Scientist: What surface does this nanobody cover on its target, a bacterial RidA family protein?

The target sequence is: MIAVDAAPKAIGPYSQAVAANGFVYTSGVIPRDAAGQVMQGDIQPQVNRVFDVQEAVLAGADCSLKDVVKVTVYMTELGDFAKMNEAYGKRFGDHRPARTTIQAAKLPAGAALEIDMVAACGR

The starting nanobody is: QVQLQESGGGLVQAGGSLRLSCVASGRAISLFNTVWFRQAPGKERKFVAAIFGDITVYAESVKGRFTISRDNAKNTVHLQMNSLKPEDTAVYYCHSQDTETGKEYWGKGTQVTVSS

Predicted starting complex, target first:
Amino acid sequence: MIAVDAAPKAIGPYSQAVAANGFVYTSGVIPRDAAGQVMQGDIQPQVNRVFDVQEAVLAGADCSLKDVVKVTVYMTELGDFAKMNEAYGKRFGDHRPARTTIQAAKLPAGAALEIDMVAACGR
Amino acid sequence: QVQLQESGGGLVQAGGSLRLSCVASGRAISLFNTVWFRQAPGKERKFVAAIFGDITVYAESVKGRFTISRDNAKNTVHLQMNSLKPEDTAVYYCHSQDTETGKEYWGKGTQVTVSS
């Protein structure tokens, strides 16, 4: 069980991340601002916020985005796909993990975006 | 040209304090996510502390002793290091990623030496 105090805490019966067999599995993160409000509007700031949280959780497990092997992206509106993809790509740079992207009917708390990750690290 | 410059290292007795600075030029530090690493002689580079947006993260070995902060007016990220131990001796590097472009930058490092 991995917990990063400054990152959003789990609000239910789950962990921020779990390490097993050389992999770290992060919980899905929705974009909440510093005040805890679900972000609205442009998708790119929401992508960046989610990556900031995911990087913090991974750092707590002594991992980084460069260790990520799988990403799942949930969006409520795929019309934002190209803009999401642009911000996403900049955060990973030259690193290209496997990815699934889907449109969900709803996400928790009315969020437009949720992302989880699997990283190969955590010796 | 974006550059990062570390400063604030030096020699200090165990139990003492140092404040490291990582000053950015050529771009606002508010656009960067910044990580401090350290590397002892003959060892691998290790994570120390990070600031991602407004989220701070610390290695277990430094929690409660070190504090990372960002000062946008001075374009600087600080690492306040209290209750220093000989095992904190290392070269400390700052690393930043520009969240708008994805580009990464490294400083050249600053030596911290903690004598017993």
């Amino acid at each position: 069980m991995i917990a990063v105090d400054a990152a959003p805490k789990a609000i239910g019966p789950y962990s921020q991340a779990v390490a097993a067999n050389g992999f770290v599995y992060t919980s899905g993160v929705i974009p909440r601002d510093a005040a805890g409000q679900v972000m609205q509007g442009d998708i790119q700031p929401q992508v960046n916020r989610v990556f900031d949280v995911q990087e913090a959780v991974l750092a707590g497990a002594d991992c980084s985005l460069k260790d990520v092997v799988k990403v799942t992206v949930y969006m409520t509106e795929l019309g934002d796909f190209a803009k999401m993809n642009e911000a996403y790509g900049k955060r990973f740079g030259d690193h290209r993990p496997a990815r699934t992207t889907i449109q969900a009917a709803k996400l928790p708390a009315g969020a437009a975006l949720e992302i989880d990750m699997v990283a190969a690290c955590g010796r | 040209q974006v550059q990062l410059q570390e400063s604030g290292g030096g020699l200090v007795q165990a139990g003492g304090s140092l404040r490291l600075s990582c000053v950015a030029s050529g771009r606002a530090i508010s656009l960067f996510n910044t990580v401090w690493f350290r590397q002892a002689p003959g060892k691998e580079r290790k994570f120390v502390a990070a600031i991602f947006g407004d989220i701070t993260v610390y290695a277990e070995s430094v929690k409660g002793r070190f504090t990372i902060s960002r000062d946008n007016a001075k374009n600087t990220v600080h690492l306040q290091m209290n209750s220093l131990k000989p095992e904190d001796t290392a070269v400390y590097y700052c690393h930043s990623q520009d969240t708008e472009t994805g580009k990464e930058y490294w400083g050249k490092g600053t030596q911290v030496t903690v004598s017993s």

Colleague: Mostly a helical face from target R49 to G60, with neighbouring patches around V4, K66 and R91. Numbering runs sequentially along each chain, without an antibody scheme. All structures and binding effects here are computed, not measured. Each mutant is compared with the template, the best design so far.

Scientist: Binder F32, in CDR1, has no steady target contact. Is F32L a gain, loss or wash?

Colleague: A predicted loss. Leucine makes no lasting contact either, while binder I55 shifts from target A56 toward D52. The ring may support the loop's shape.

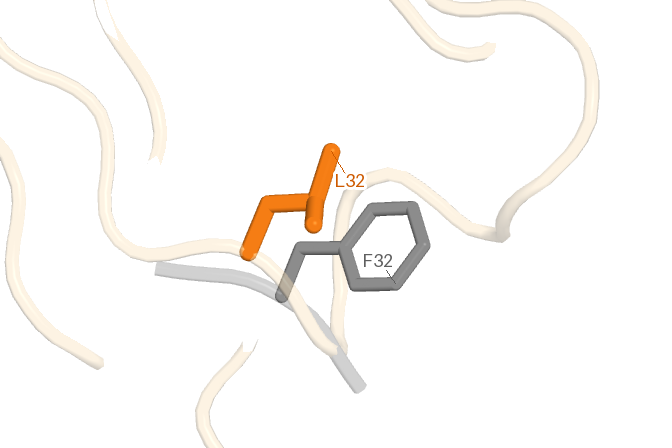
F32L, with no target residue near enough to draw; close-ups show old side chains gray, new ones orange and target residues blue. Throughout, dashed lines are the polar contacts of just the one model drawn; some don't hold up in repeat predictions, and the text doesn't count them.

Scientist: Binder D54, in CDR2, forms a salt bridge with target R49. What is the expected outcome of D54R?

Colleague: Binding is likely much impaired. No reliable pose emerges, plausibly because an attractive charge pair becomes repulsive.

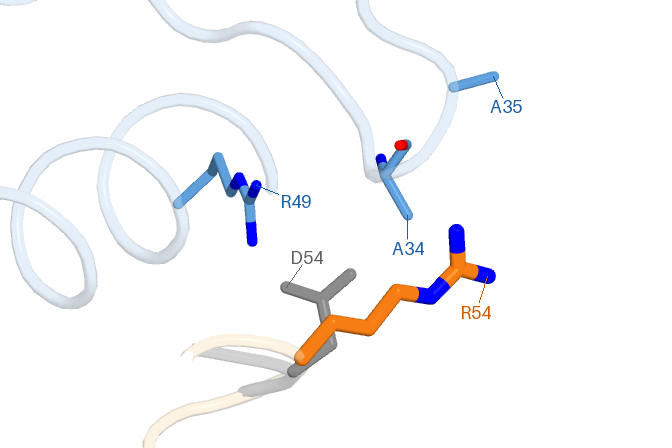
D54R overlaid on the template's pose, beside target A34, A35 and R49.

Scientist: How does D54W, replacing the same bridging aspartate, compare?

Colleague: It probably underperforms the template badly, with no dependable placement. Tryptophan adds bulk and cannot supply the charge.

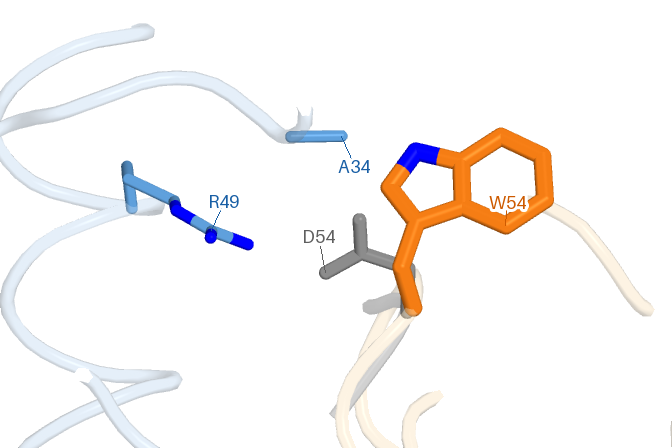
D54W overlaid on the template's pose, beside target A34 and R49.

Scientist: Binder I55, in CDR2, rests against target A6, V53 and A56. Should we expect I55E to improve things?

Colleague: No, expect a steep decline. The docking becomes uncertain, presumably because burying a charge against that nonpolar patch is costly.

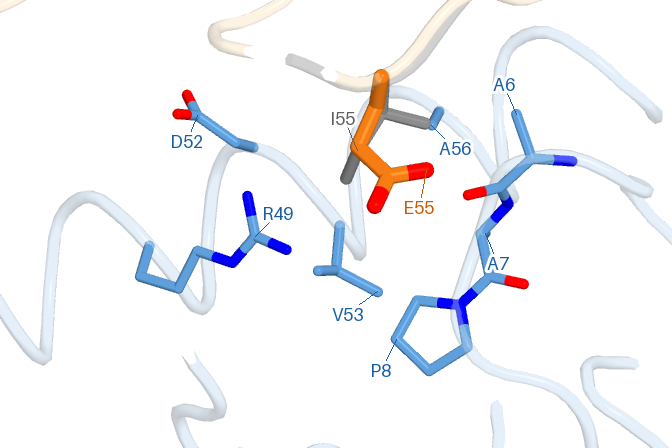
I55E overlaid on the template's pose, near target A6, V53 and A56.

Scientist: Back to the aspartate paired with target R49. After D54N, how well does the nanobody bind?

Colleague: Probably far less well, with no convincing pose. Asparagine keeps nearly the same shape, so all three replacements point to the negative charge.

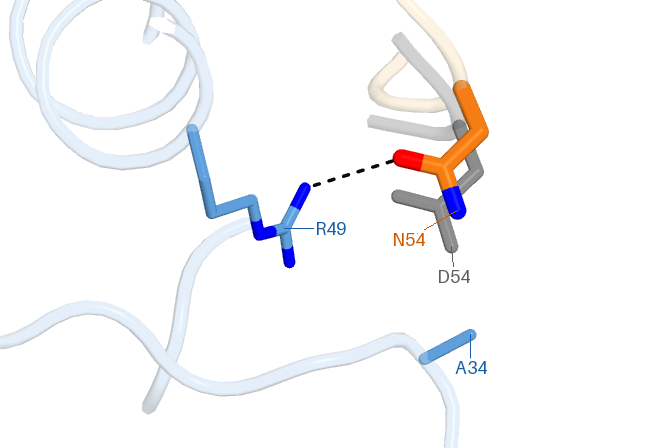
D54N beside target A34 and R49.

Scientist: Binder G53, in CDR2, just grazes target D52. Does G53T lose affinity?

Colleague: Yes, a large loss is predicted, and the binding mode is unresolved. The loop may need glycine's small size or backbone freedom.

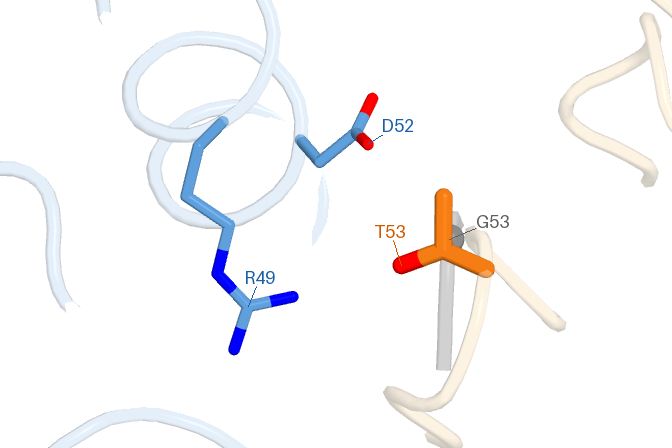
G53T beside target R49 and D52.

Scientist: Binder N33, in CDR1, hydrogen-bonds to target D52. Quick check on N33D: gain, loss or wash?

Colleague: A heavy predicted loss, without a trustworthy pose. Aspartate likely removes a hydrogen-bond donor and puts negative charge beside target D52 and E55.

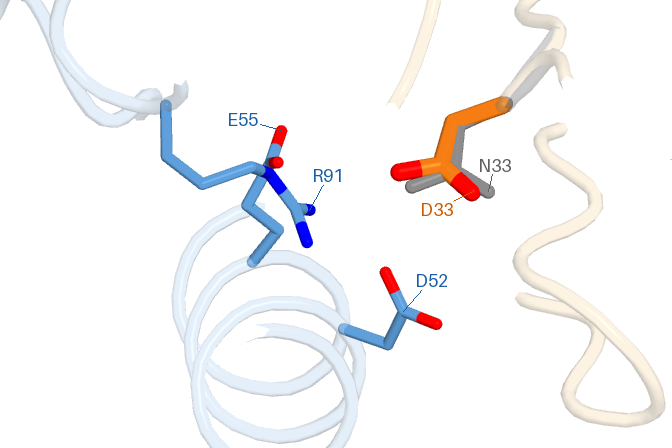
N33D overlaid on the template's pose, near target D52, E55 and R91.

Scientist: What is expected of G53D, at the glycine brushing target D52?

Colleague: Likely severe impairment, again with no settled pose. Repulsion may contribute, but neutral threonine also fares badly, suggesting little tolerance for a side chain.

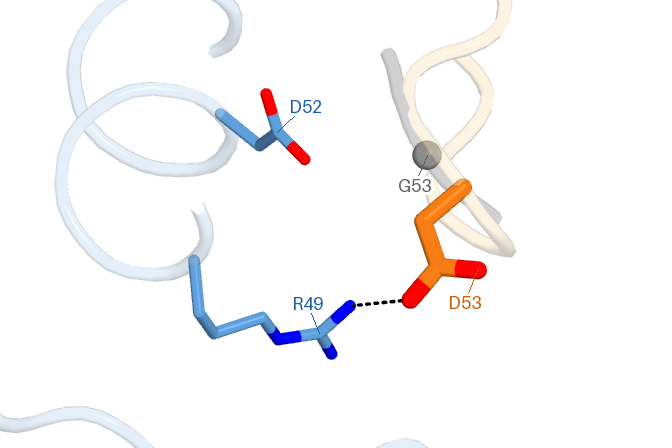
G53D beside target R49 and D52.

Scientist: Binder Q97, in CDR3, hydrogen-bonds to the backbone of target R91. How does Q97L compare?

Colleague: It probably outperforms the template, and it becomes the new one. Leucine nestles against target L65 and K66. Binder N33 adds a hydrogen bond to target E55, and binder E44 reaches target R123, although binder E100 loses its backbone bond to target K90. The new nonpolar packing seems to outweigh the lost bonds.

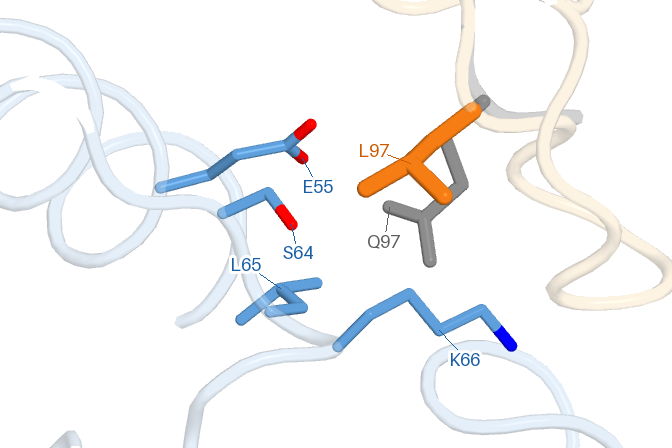
Q97L with the old binder overlaid on the new pose, near target E55, S64, L65 and K66.

Scientist: With binder L97 now against target L65 and K66, should L97F bring an improvement?

Colleague: No, expect a sharp decline. The ring lies against target R91 instead, and binder E44 loses target R123. Phenylalanine may be too large for leucine's niche.

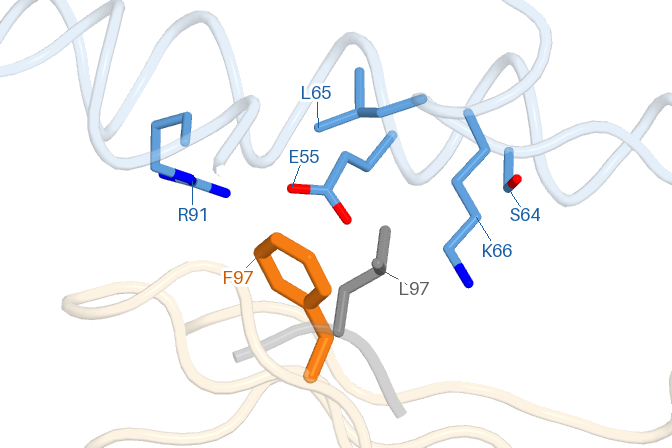
L97F near target L65, K66 and R91.

Scientist: Binder T99, in CDR3, leans on target R91. How well does the T99Y mutant bind?

Colleague: Probably much less well. Tyrosine keeps target R91 and hydrogen-bonds to target D52, but binder N33 loses packing with target E55, and binder E44 with target R123. The ring may nudge the nanobody out of position.

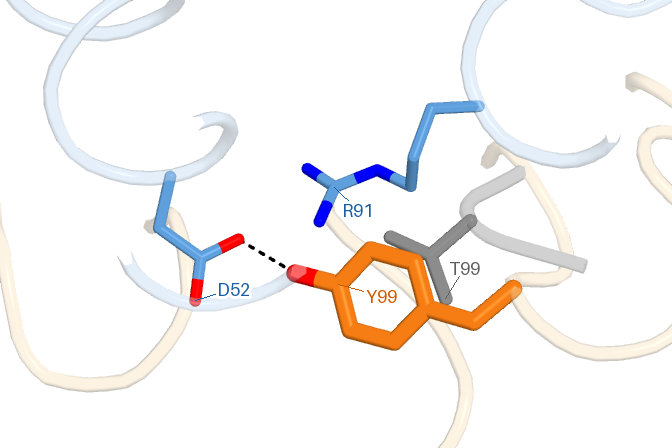
T99Y beside target D52 and R91.

Scientist: Binder F52, in CDR2, sits on target E55 and A56 in this template. Does F52I lose affinity?

Colleague: No, it is predicted to gain a great deal, and the template now carries Q97L+F52I. Isoleucine keeps both contacts and adds target D52. Binder F47 reaches target D62 and binder I55 regains target A56, though some peripheral contacts go. The smaller, branched side chain probably lets the helix sit more snugly.

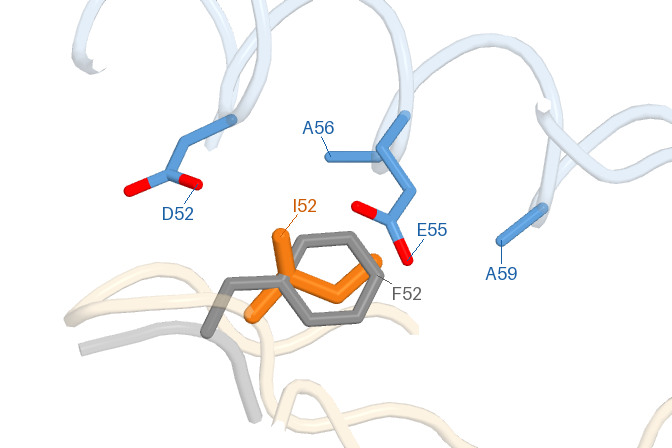
F52I beside target D52, E55, A56 and A59.

Scientist: Binder I55 now touches target A6, D52, V53 and A56. Is I55L a gain, loss or wash?

Colleague: A predicted wash, so isoleucine stays. Leucine touches the same residues, suggesting that nonpolar character matters more here than branching.

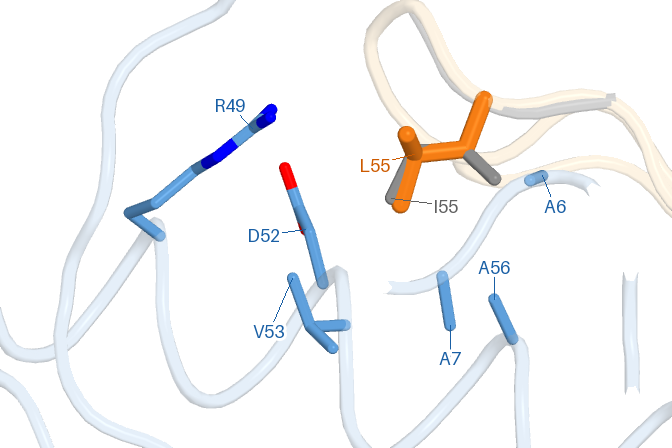
I55L near target A6, D52, V53 and A56.

Scientist: Binder I52 covers target D52, E55 and A56. What is the expected outcome of I52Y?

Colleague: Binding is likely greatly impaired, and no credible pose is found. Like phenylalanine, tyrosine may be too bulky, and its hydroxyl could worsen the fit.

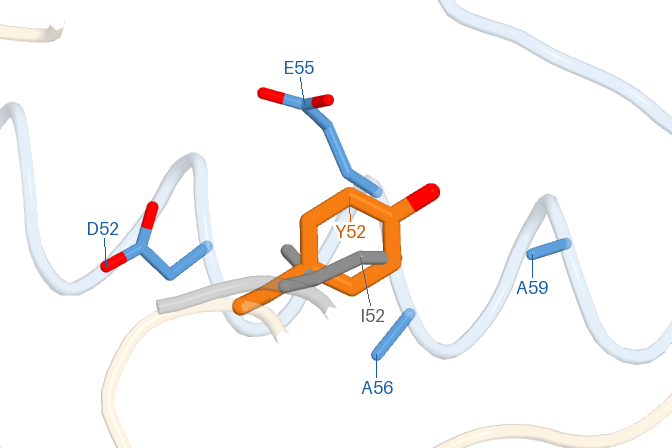
I52Y beside target D52, E55, A56 and A59.

Scientist: Binder D98, in CDR3, only skims target K90. How does D98N compare?

Colleague: It probably underperforms the template. Asparagine has no stable target contact, while binder E104 gains packing with target K66. Weaker attraction to the nearby basic residues is possible, but the contacts don't settle it.

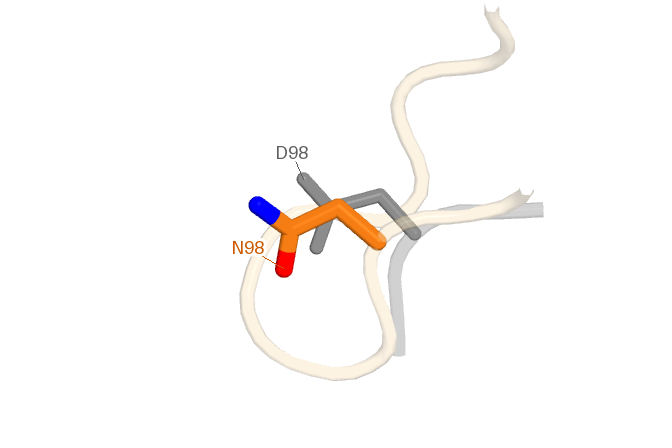
D98N, with no target residue near enough to draw.

Scientist: Should we expect an improvement from T99Q, at the threonine resting on target R91?

Colleague: No, expect a large decline. Glutamine hardly reaches target K90 and R91, and binder N33 loses its hydrogen bond to target D52. Together with tyrosine, this suggests the position prefers a compact residue.

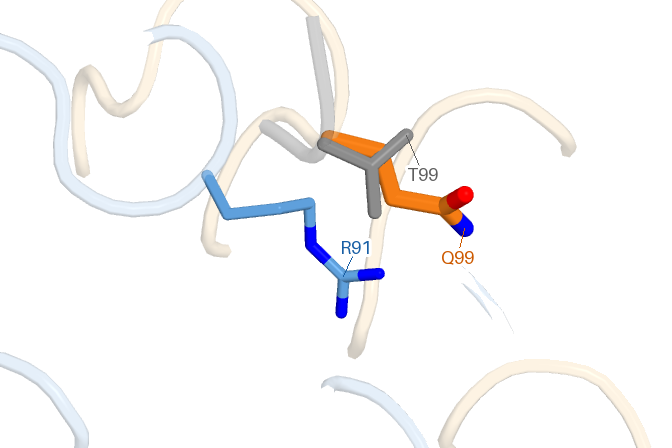
T99Q beside target R91.

Scientist: Binder E104, in CDR3, has only slight contact with target K66 in this template. After E104K, how well does it bind?

Colleague: Probably far less well, with no reliable placement. Lysine would face another lysine, and that repulsion may matter even where direct contact is slight.

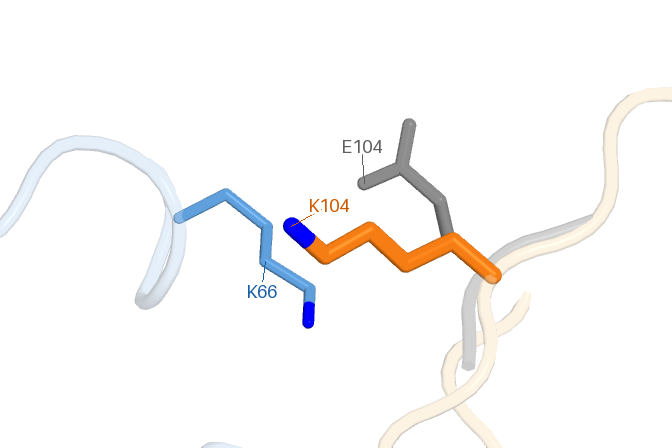
E104K overlaid on the template's pose, beside target K66.

Scientist: Which design comes out best overall?

Colleague: Q97L+F52I, which has a confidently modelled interface and is predicted to bind far better than the start.

Its sequence is: QVQLQESGGGLVQAGGSLRLSCVASGRAISLFNTVWFRQAPGKERKFVAAIIGDITVYAESVKGRFTISRDNAKNTVHLQMNSLKPEDTAVYYCHSLDTETGKEYWGKGTQVTVSS

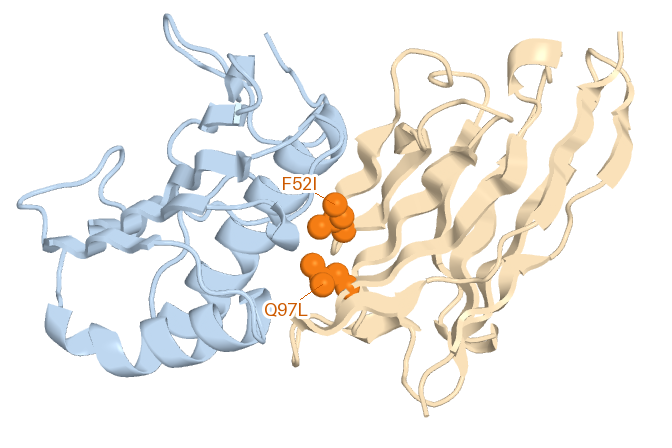
The final complex, with the target pale blue, the binder pale orange and the side chains changed by Q97L+F52I as orange spheres.

Scientist: So what does this target want from a binder?

Colleague: The predictions favor medium-sized aliphatic side chains at three binder positions: I52 on the helix at target E55 and A56, isoleucine or leucine at 55 over target A6, V53 and A56, and L97 against target L65. Binder F47 and V57 extend that packing, though neither is varied.

Around these, they favor binder D54's negative charge opposite target R49, binder N33 hydrogen-bonding to target D52 and E55, and compact binder T99 against target R91. Binder F32, G53 and D98 are best kept despite making little contact.

On the binder, they argue against aromatic rings at 52, 97 and 99, a long side chain at 99, added side chains at 53, acids at 33 or 55, losing the acid at 54, and positive charge at 104 facing target K66.